# Side-chain swaps in a minibinder against ribosomal protein L7ae

The target is 50S ribosomal protein L7ae from Candidatus Cloacimonadota.

Target sequence: MVKESKEKVANMLRIARKAKAVAMGRIAVERSIKKGETLLIFAGKKENNFMRKRAQDCISKGIKISHLFDDSELSNIFGRQKLTLVAVIDKNFTRGINEILES

Starting binder: HPLTPRQEEEQRPLQARLQDLAERLGRFLVRAGRRDPEGSERLYRAGFRRAMRAADAADRLTRPITPEEMRRFDREAARLIRALRRLAAAS

Modelled complex:
């Protein structure tokens, strides 16, 4: 069940990428946080310190941080070498992902 | 009951088409959501969620997609795209 849900979230993220519903990488994610567009962040282990420093800002803005995927899994999902930080910036995609995780 | 290798080969183009439809619907959903968040949520719940589940089920090869089912998905996607385009234009 957890493995099945993880695969469903991965597919949702692949679709979200093509739909332009995500910000990819530290620069893009930081910009989307400042704009108030970020709703959900997926971070690999390489981004632990980056996210720890921003944890309070994310809490105050209602941004959830997920470590569901490791560094290699994120790079594979988005087809970009060394991509370990992604933000979902669309309410409907965020809603769809949360529905998978809560089921 | 998994598909046979021949069924898997015949199903791959249909899987790819369903995934493409979901991606295209997603792009229109994002655009509509910028202009009319409430309207886009209604269309997400009414149709896009089902398209996403169909694309996921096809990707996992849980059952074969018939040509009739694919035609129904095509028609439904066209309806959803038209509705999403109206939402993006109306405000």
């Amino acid at each position: 069940m957890v493995k099945e849900s993880k695969e469903k979230v991965a597919n949702m993220l692949r679709i979200a990428r093509k739909a332009k519903a995500v910000a990819m990488g530290r620069i893009a994610v930081e910009r989307s946080i400042k704009k108030g567009e970020t709703l959900l962040i997926f971070a690999g282990k390489k981004e632990n310190n980056f996210m720890r420093k921003r944890a309070q800002d994310c809490i105050s803005k209602g941004i959830k941080i997920s470590h569901l995927f490791d560094d290699s899994e994120l790079s594979n999902i988005f087809g970009r070498q060394k991509l370990t930080l992604v933000a979902v910036i669309d309410k409907n995609f965020t809603r769809g992902i949360n529905e998978i995780l809560e089921s | 009951h998994p598909l046979t290798p021949r069924q898997e080969e015949e199903q791959r183009p249909l899987q790819a088409r369903l995934q493409d439809l979901a991606e295209r619907l997603g792009r229109f959903l994002v655009r509509a959501g910028r202009r009319d968040p409430e309207g886009s949520e209604r269309l997400y719940r009414a149709g896009f969620r089902r398209a996403m589940r169909a694309a996921d089920a096809a990707d996992r090869l849980t059952r074969p997609i018939t040509p009739e089912e694919m035609r129904r998905f095509d028609r439904e996607a066209a309806r959803l795209i038209r509705a999403l385009r109206r939402l993006a234009a109306a405000s």

All structures and binding outcomes here are computed predictions, and none has been measured.

## Trial 1: p.Tyr44Phe

This swap presumably makes the binder far inferior to the parent (the best design so far, here the starting one). Tyr44, on binder helix 2, hydrogen-bonds to target Glu99 and the backbone of target Gly96. Phenylalanine lacks the hydroxyl and makes neither bond. The pose shifts, and binder Arg27, Val30 and Met52 each lose a packing contact, suggesting that the hydroxyl anchors this particular orientation.

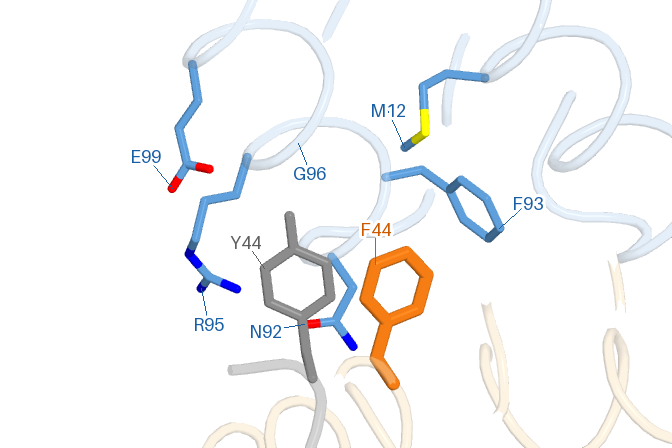
p.Tyr44Phe, with the old side chain gray, the new one orange, and target residues including Gly96 and Glu99 blue. Throughout, dashed lines are the polar contacts of just the one model drawn; only those that persist from model to model count as bonds in the text.

## Trial 2: p.Leu29Arg

The binder carrying p.Leu29Arg is computed to bind very unfavorably compared with the parent. Leu29, on binder helix 1, rests against target Asn92. With arginine, no reliable complex emerges, perhaps because a long, charged side chain fits poorly there.

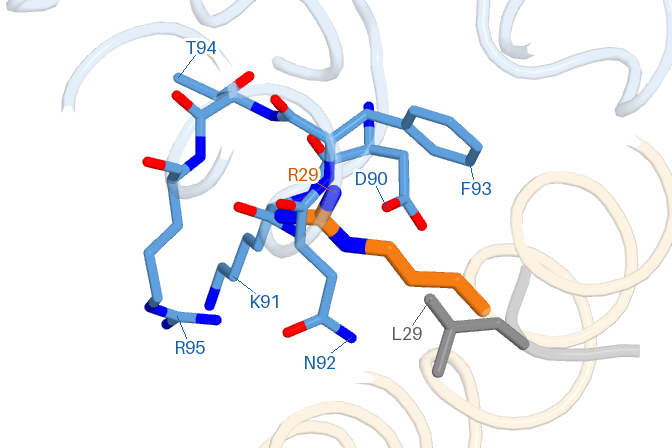
p.Leu29Arg overlaid on the parent's pose, near target Asn92 and Phe93.

## Trial 3: p.Ala22Leu + p.Gly26Asp + p.Arg60Phe

If tested, this combination should come out far behind the parent. Binder Ala22 grazes target Ile15, binder Gly26 grazes target Ala19 and Phe93, and Arg60, in a binder loop, forms a salt bridge with target Glu4. The variant has no dependable pose. Crowding, a charge beside nonpolar groups and the missing bridge could each contribute.

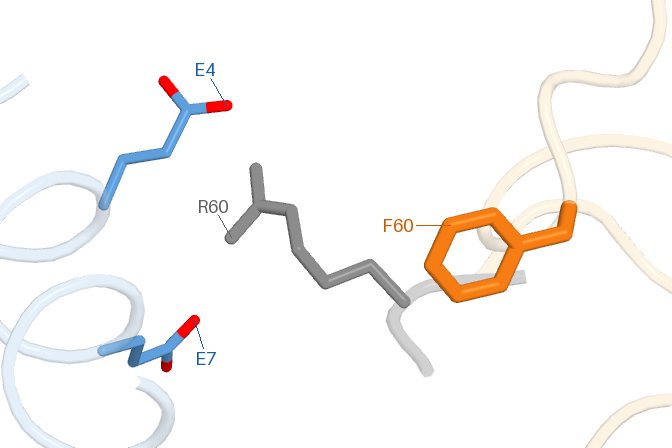
p.Arg60Phe overlaid on the parent's pose, beside target Glu4 and Glu7.

## Trial 4: p.Glu41Asp

In simulations, the p.Glu41Asp variant is predicted to bind less favorably than the parent. Glu41, on binder helix 2, both lies against target Arg95 and pairs with its charge. Aspartate keeps the salt bridge but loses the packing, probably because it is one methylene shorter.

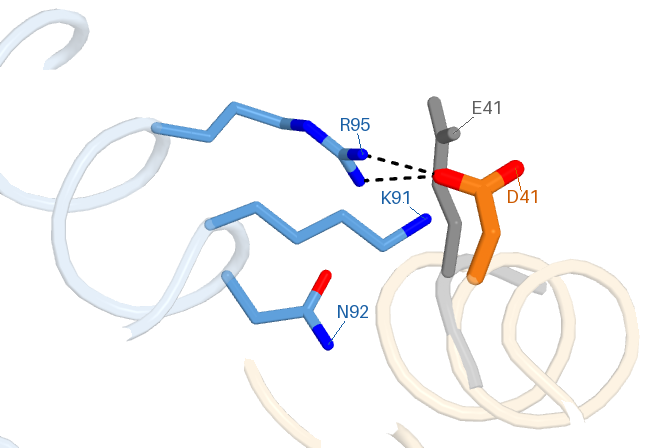
p.Glu41Asp with target Lys91, Asn92 and Arg95.

## Trial 5: p.Arg45Gln

This swap leaves the binder's predicted hold much looser than the parent's. Binder Arg45 sits near target Arg95, so removing its charge might seem helpful. Glutamine only brushes that residue, however, and binder Tyr44 loses its hydrogen bond to target Glu99. Arginine may help position its neighbor, though the contacts do not fully explain so large a drop.

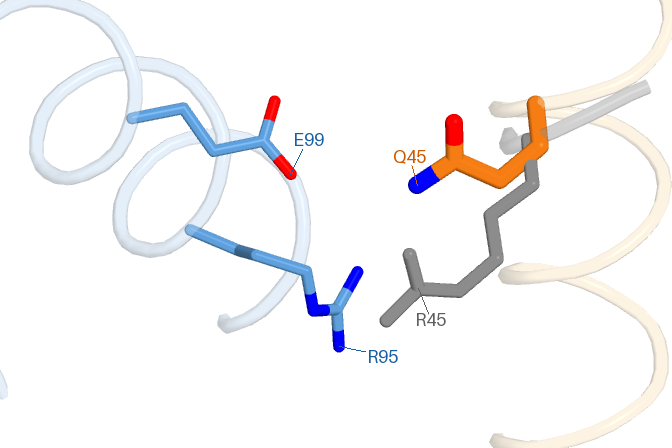
p.Arg45Gln with target Arg95 and Glu99.

## Trial 6: p.Met52Pro

For binding, p.Met52Pro is presumably far inferior to the parent. Binder Met52 nestles against the hydrophobic target residues Met12 and Ile15. Proline lacks both that reach and a backbone amide hydrogen, so it probably also distorts helix 2. The variant cannot be placed with confidence.

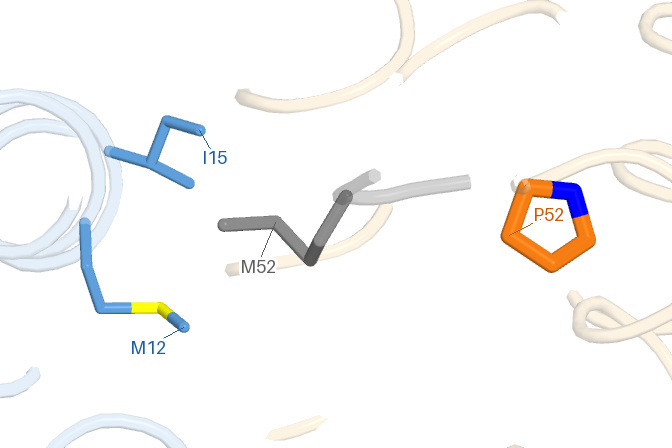
p.Met52Pro overlaid on the parent's pose, beside target Met12 and Ile15.

## Trial 7: p.Arg49Lys

Computed binding with p.Arg49Lys compares unfavorably with the parent's. Lysine preserves the salt bridge from binder helix 2 to target Glu99, but binder Tyr44 loses its bond to that glutamate, and binder Arg60 its bridge to target Glu4. Arginine's shape may matter alongside its charge.

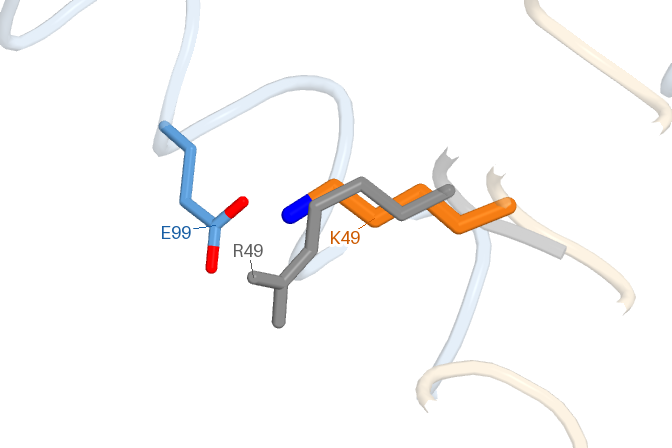
p.Arg49Lys with target Glu99.

## Trial 8: p.Val30Trp + p.Glu41Met + p.Arg49Glu

In a test, this trio should fall far behind the parent. Binder Val30 fits against target Asp90 and Phe93, where tryptophan may be too bulky. The other swaps remove the charge partners of target Arg95 and Glu99. No convincing pose remains, and the blame cannot be assigned to one swap.

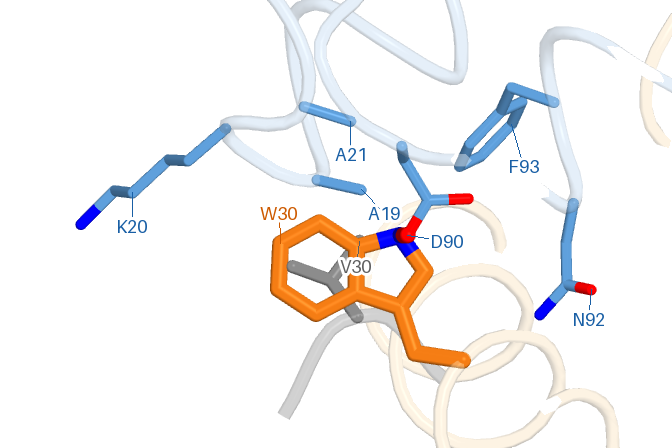
p.Val30Trp with target residues including Ala19, Asp90 and Phe93.

## Trial 9: p.Asp59Ala

In the modelled complex, p.Asp59Ala is expected to bind more favorably than the parent. Asp59, on binder helix 2, has no stable target contact, while alanine just grazes target Asn11. That contact explains little, but alanine favors helices, and dropping a negative charge may help near target Glu4 and Glu7. This variant becomes the parent.

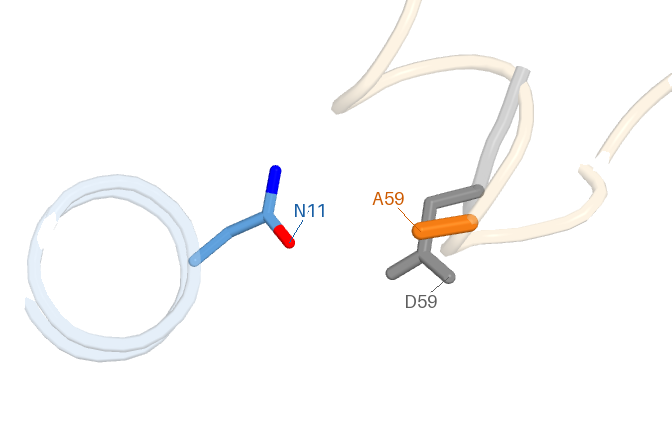
p.Asp59Ala with target Asn11.

## Trial 10: p.Gln19Met + p.Asp56Glu + p.Ala58Leu

These swaps leave the expected grip much looser than the parent's. Binder position 19 trades a hydrogen bond to target Asn11 for packing against target Ile15. Binder position 56 still leans on target Lys8, and position 58 has no lasting contact either way. Elsewhere, binder Tyr44 loses its hydrogen bond to target Glu99 and binder Met52 loses target Met12, so the damage may be indirect.

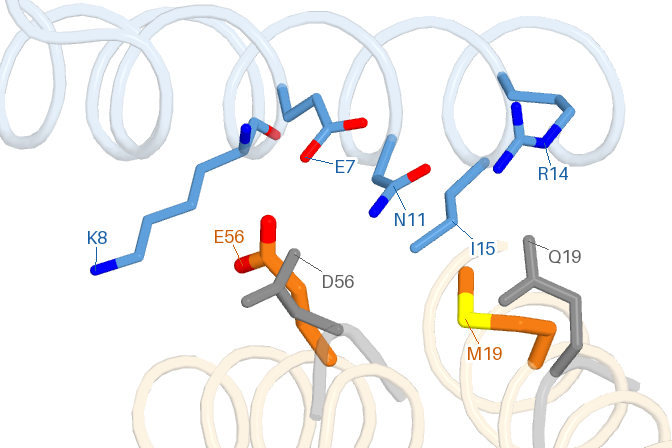
p.Gln19Met + p.Asp56Glu with target residues including Lys8, Asn11 and Ile15.

## Trial 11: p.Glu23Asn + p.Met52Ala + p.Arg60Asp

This set presumably yields a binder far inferior to the parent. The old side chains reach target Ile15 and Lys18 (from binder Glu23), Met12 and Ile15 (from Met52), and Glu4 and Glu7 (from Arg60). None of the shorter replacements holds a contact. The binder shifts and loses hydrogen bonds to target Asn92, Gly96 and Glu99, plausibly because several supports vanish together.

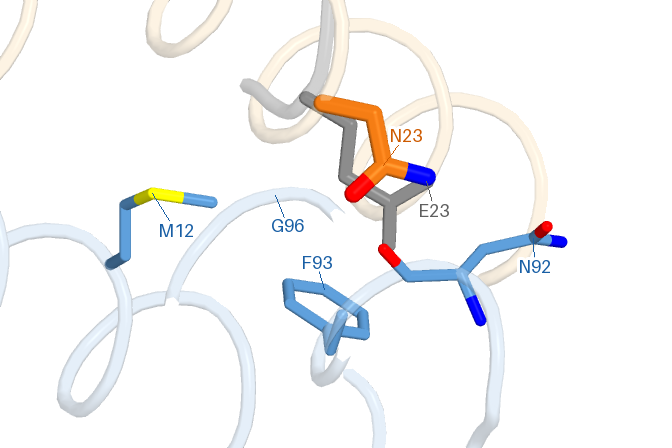
p.Glu23Asn, with the old binder overlaid on the new pose and target Met12, Asn92, Phe93 and Gly96 drawn.

## Trial 12: p.Phe48Met

The binder carrying p.Phe48Met is computed to bind less well than the parent. The ring of binder Phe48 lies against target Phe93, whereas methionine finds no steady partner in this pose. Binder Met52 picks up Phe93, which apparently does not offset losses that include binder Tyr44's bond to target Glu99.

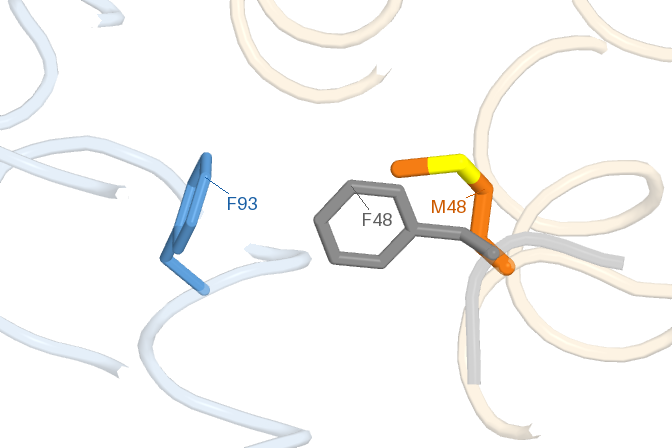
p.Phe48Met with target Phe93.

## Trial 13: p.Glu41Asp

Tested alongside binder Ala59, p.Glu41Asp should finish far behind the parent. Aspartate again keeps the bridge to target Arg95 without the packing. This time binder Tyr44 and Arg60 also lose their links to target Glu99 and Glu4, respectively, which may explain the steeper cost.

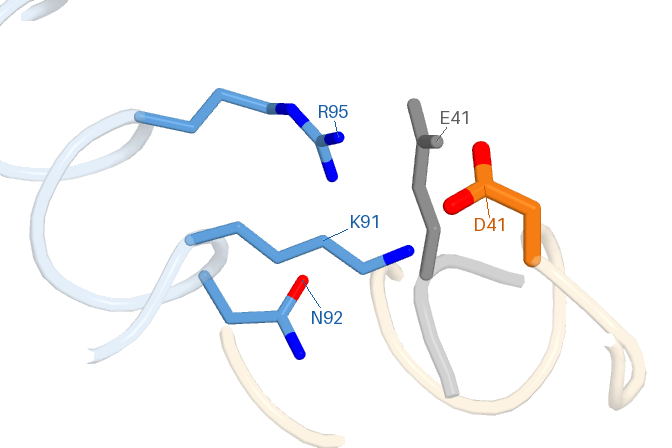
p.Glu41Asp beside target Lys91, Asn92 and Arg95.

## Trial 14: p.Gln19Met + p.Tyr44Arg + p.Asp56Glu

In simulations, this variant is predicted to bind more favorably than the parent, and it is carried forward. Binder Arg44 gives up tyrosine's packing and both hydrogen bonds, merely skimming target Asn92. Binder Met19 replaces a hydrogen bond with packing against target Asn11 and Ile15, while binder Glu56 stays on target Lys8.

The pose shifts. Binder Arg27 now meets target Lys18, binder Arg34 hydrogen-bonds to the backbone of target Lys20, and binder Phe48 reaches target Asn92, while binder Leu29, Val30 and Ser40 each shed a contact. The swaps at 19 and 56 also appear in trial 10, so their value may depend on context. Replacing tyrosine perhaps frees the binder to settle differently, but no variant isolates p.Tyr44Arg.

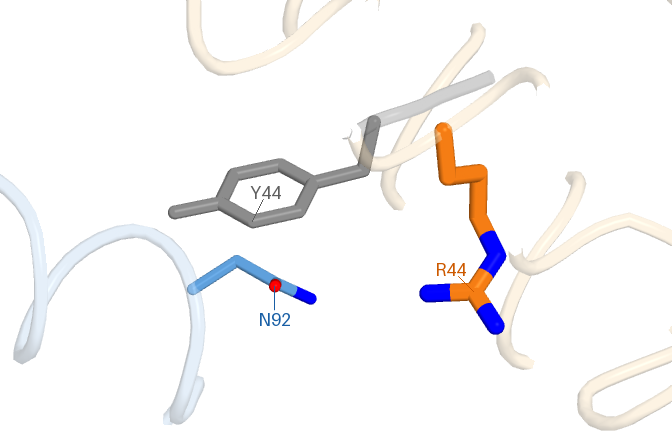
p.Tyr44Arg near target Asn92, with the old binder overlaid on the new pose.

## Trial 15: p.Glu23Leu

This swap leaves the modelled hold far looser than the parent's. Glu23, on binder helix 1, lies against target Ile15 and Lys18, and leucine gives no trustworthy pose. Glutamate probably suits this mixed patch by offering methylenes for packing and a negative charge near the lysine.

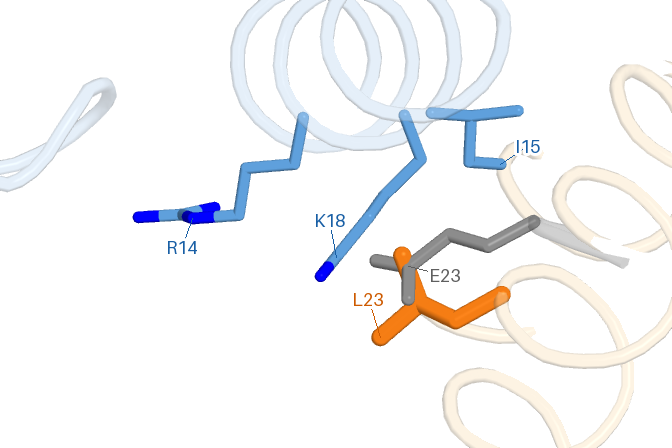
p.Glu23Leu with target Arg14, Ile15 and Lys18.

## Trial 16: p.Phe48Met

Here p.Phe48Met presumably makes the binder superior to the parent, and it is kept. Unlike in trial 12, methionine retains the ring's partners, now target Asn92 and Phe93. The backbone of binder Arg44 gains a hydrogen bond to target Asn92, and binder Glu56 gains a salt bridge with target Lys8, although binder Ala59 leaves that lysine and binder Arg45 approaches the like-charged target Arg95. A flexible side chain seems to suit the shifted pose.

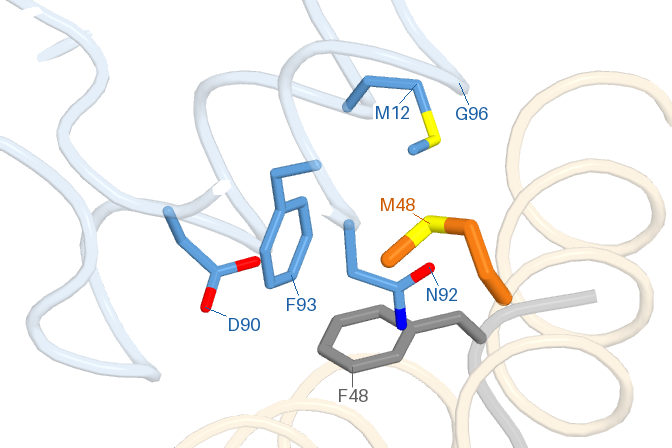
p.Phe48Met with target residues including Met12, Asn92 and Phe93.

## Trial 17: p.Leu29Val + p.Met52Leu + p.Arg53Lys

This combination is computed to bind very unfavorably compared with the parent. Binder Val29 gains packing against target Asn92, and binder position 53 still has no stable contact. Binder Leu52 keeps target Met12 and Ile100 but loses Gly96, perhaps because a branched chain fits less closely. Hydrogen bonds to target Lys20 and Asn11 also disappear. The individual effects cannot be separated.

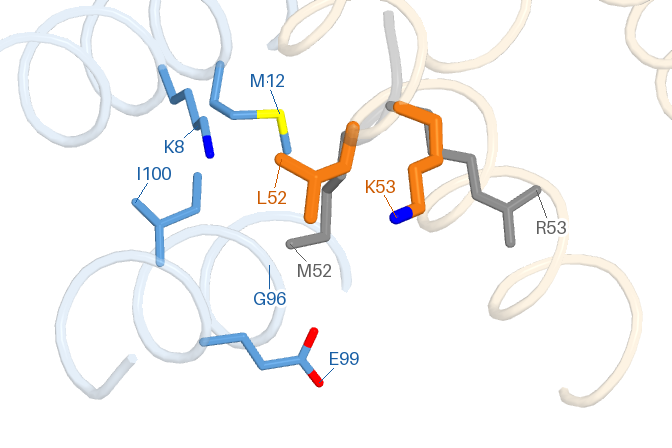
p.Met52Leu + p.Arg53Lys with target residues including Met12, Gly96 and Ile100.

## The resulting design and what the target wants

The best design comes from trial 16. It carries p.Gln19Met + p.Tyr44Arg + p.Phe48Met + p.Asp56Glu + p.Asp59Ala and is predicted to bind far better than the start, with a confidently modelled interface.

Final binder: HPLTPRQEEEQRPLQARLMDLAERLGRFLVRAGRRDPEGSERLRRAGMRRAMRAAEAAARLTRPITPEEMRRFDREAARLIRALRRLAAAS

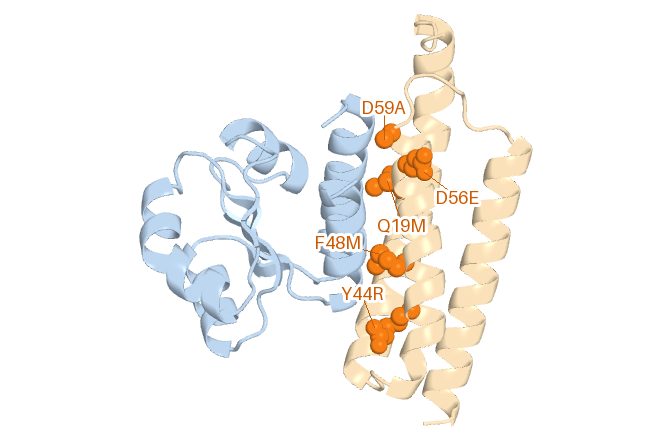
The final complex, with the target pale blue, the binder pale orange and the changed side chains as orange spheres.

The predictions favor flexible hydrophobic side chains at the center: binder Met19 on target Asn11 and Ile15, binder Met48 on target Asn92 and Phe93, and binder Met52 on target Met12, Gly96 and Ile100. Small residues at binder positions 22, 30, 55 and 59 complete the packing. Around these, the favored design places binder Glu23 and Arg27 against target Lys18, binder Glu56 in a salt bridge with target Lys8, and binder Arg34 on the backbone of target Lys20.

The predictions disfavor proline at binder position 52, leucine at 23 and arginine at 29. In the original pose they also disfavor mild-looking swaps at 41, 44, 45 and 49. Such preferences can depend on the pose: arginine at 44 is favored only as part of a combination, and methionine at 48 only after the binder has shifted.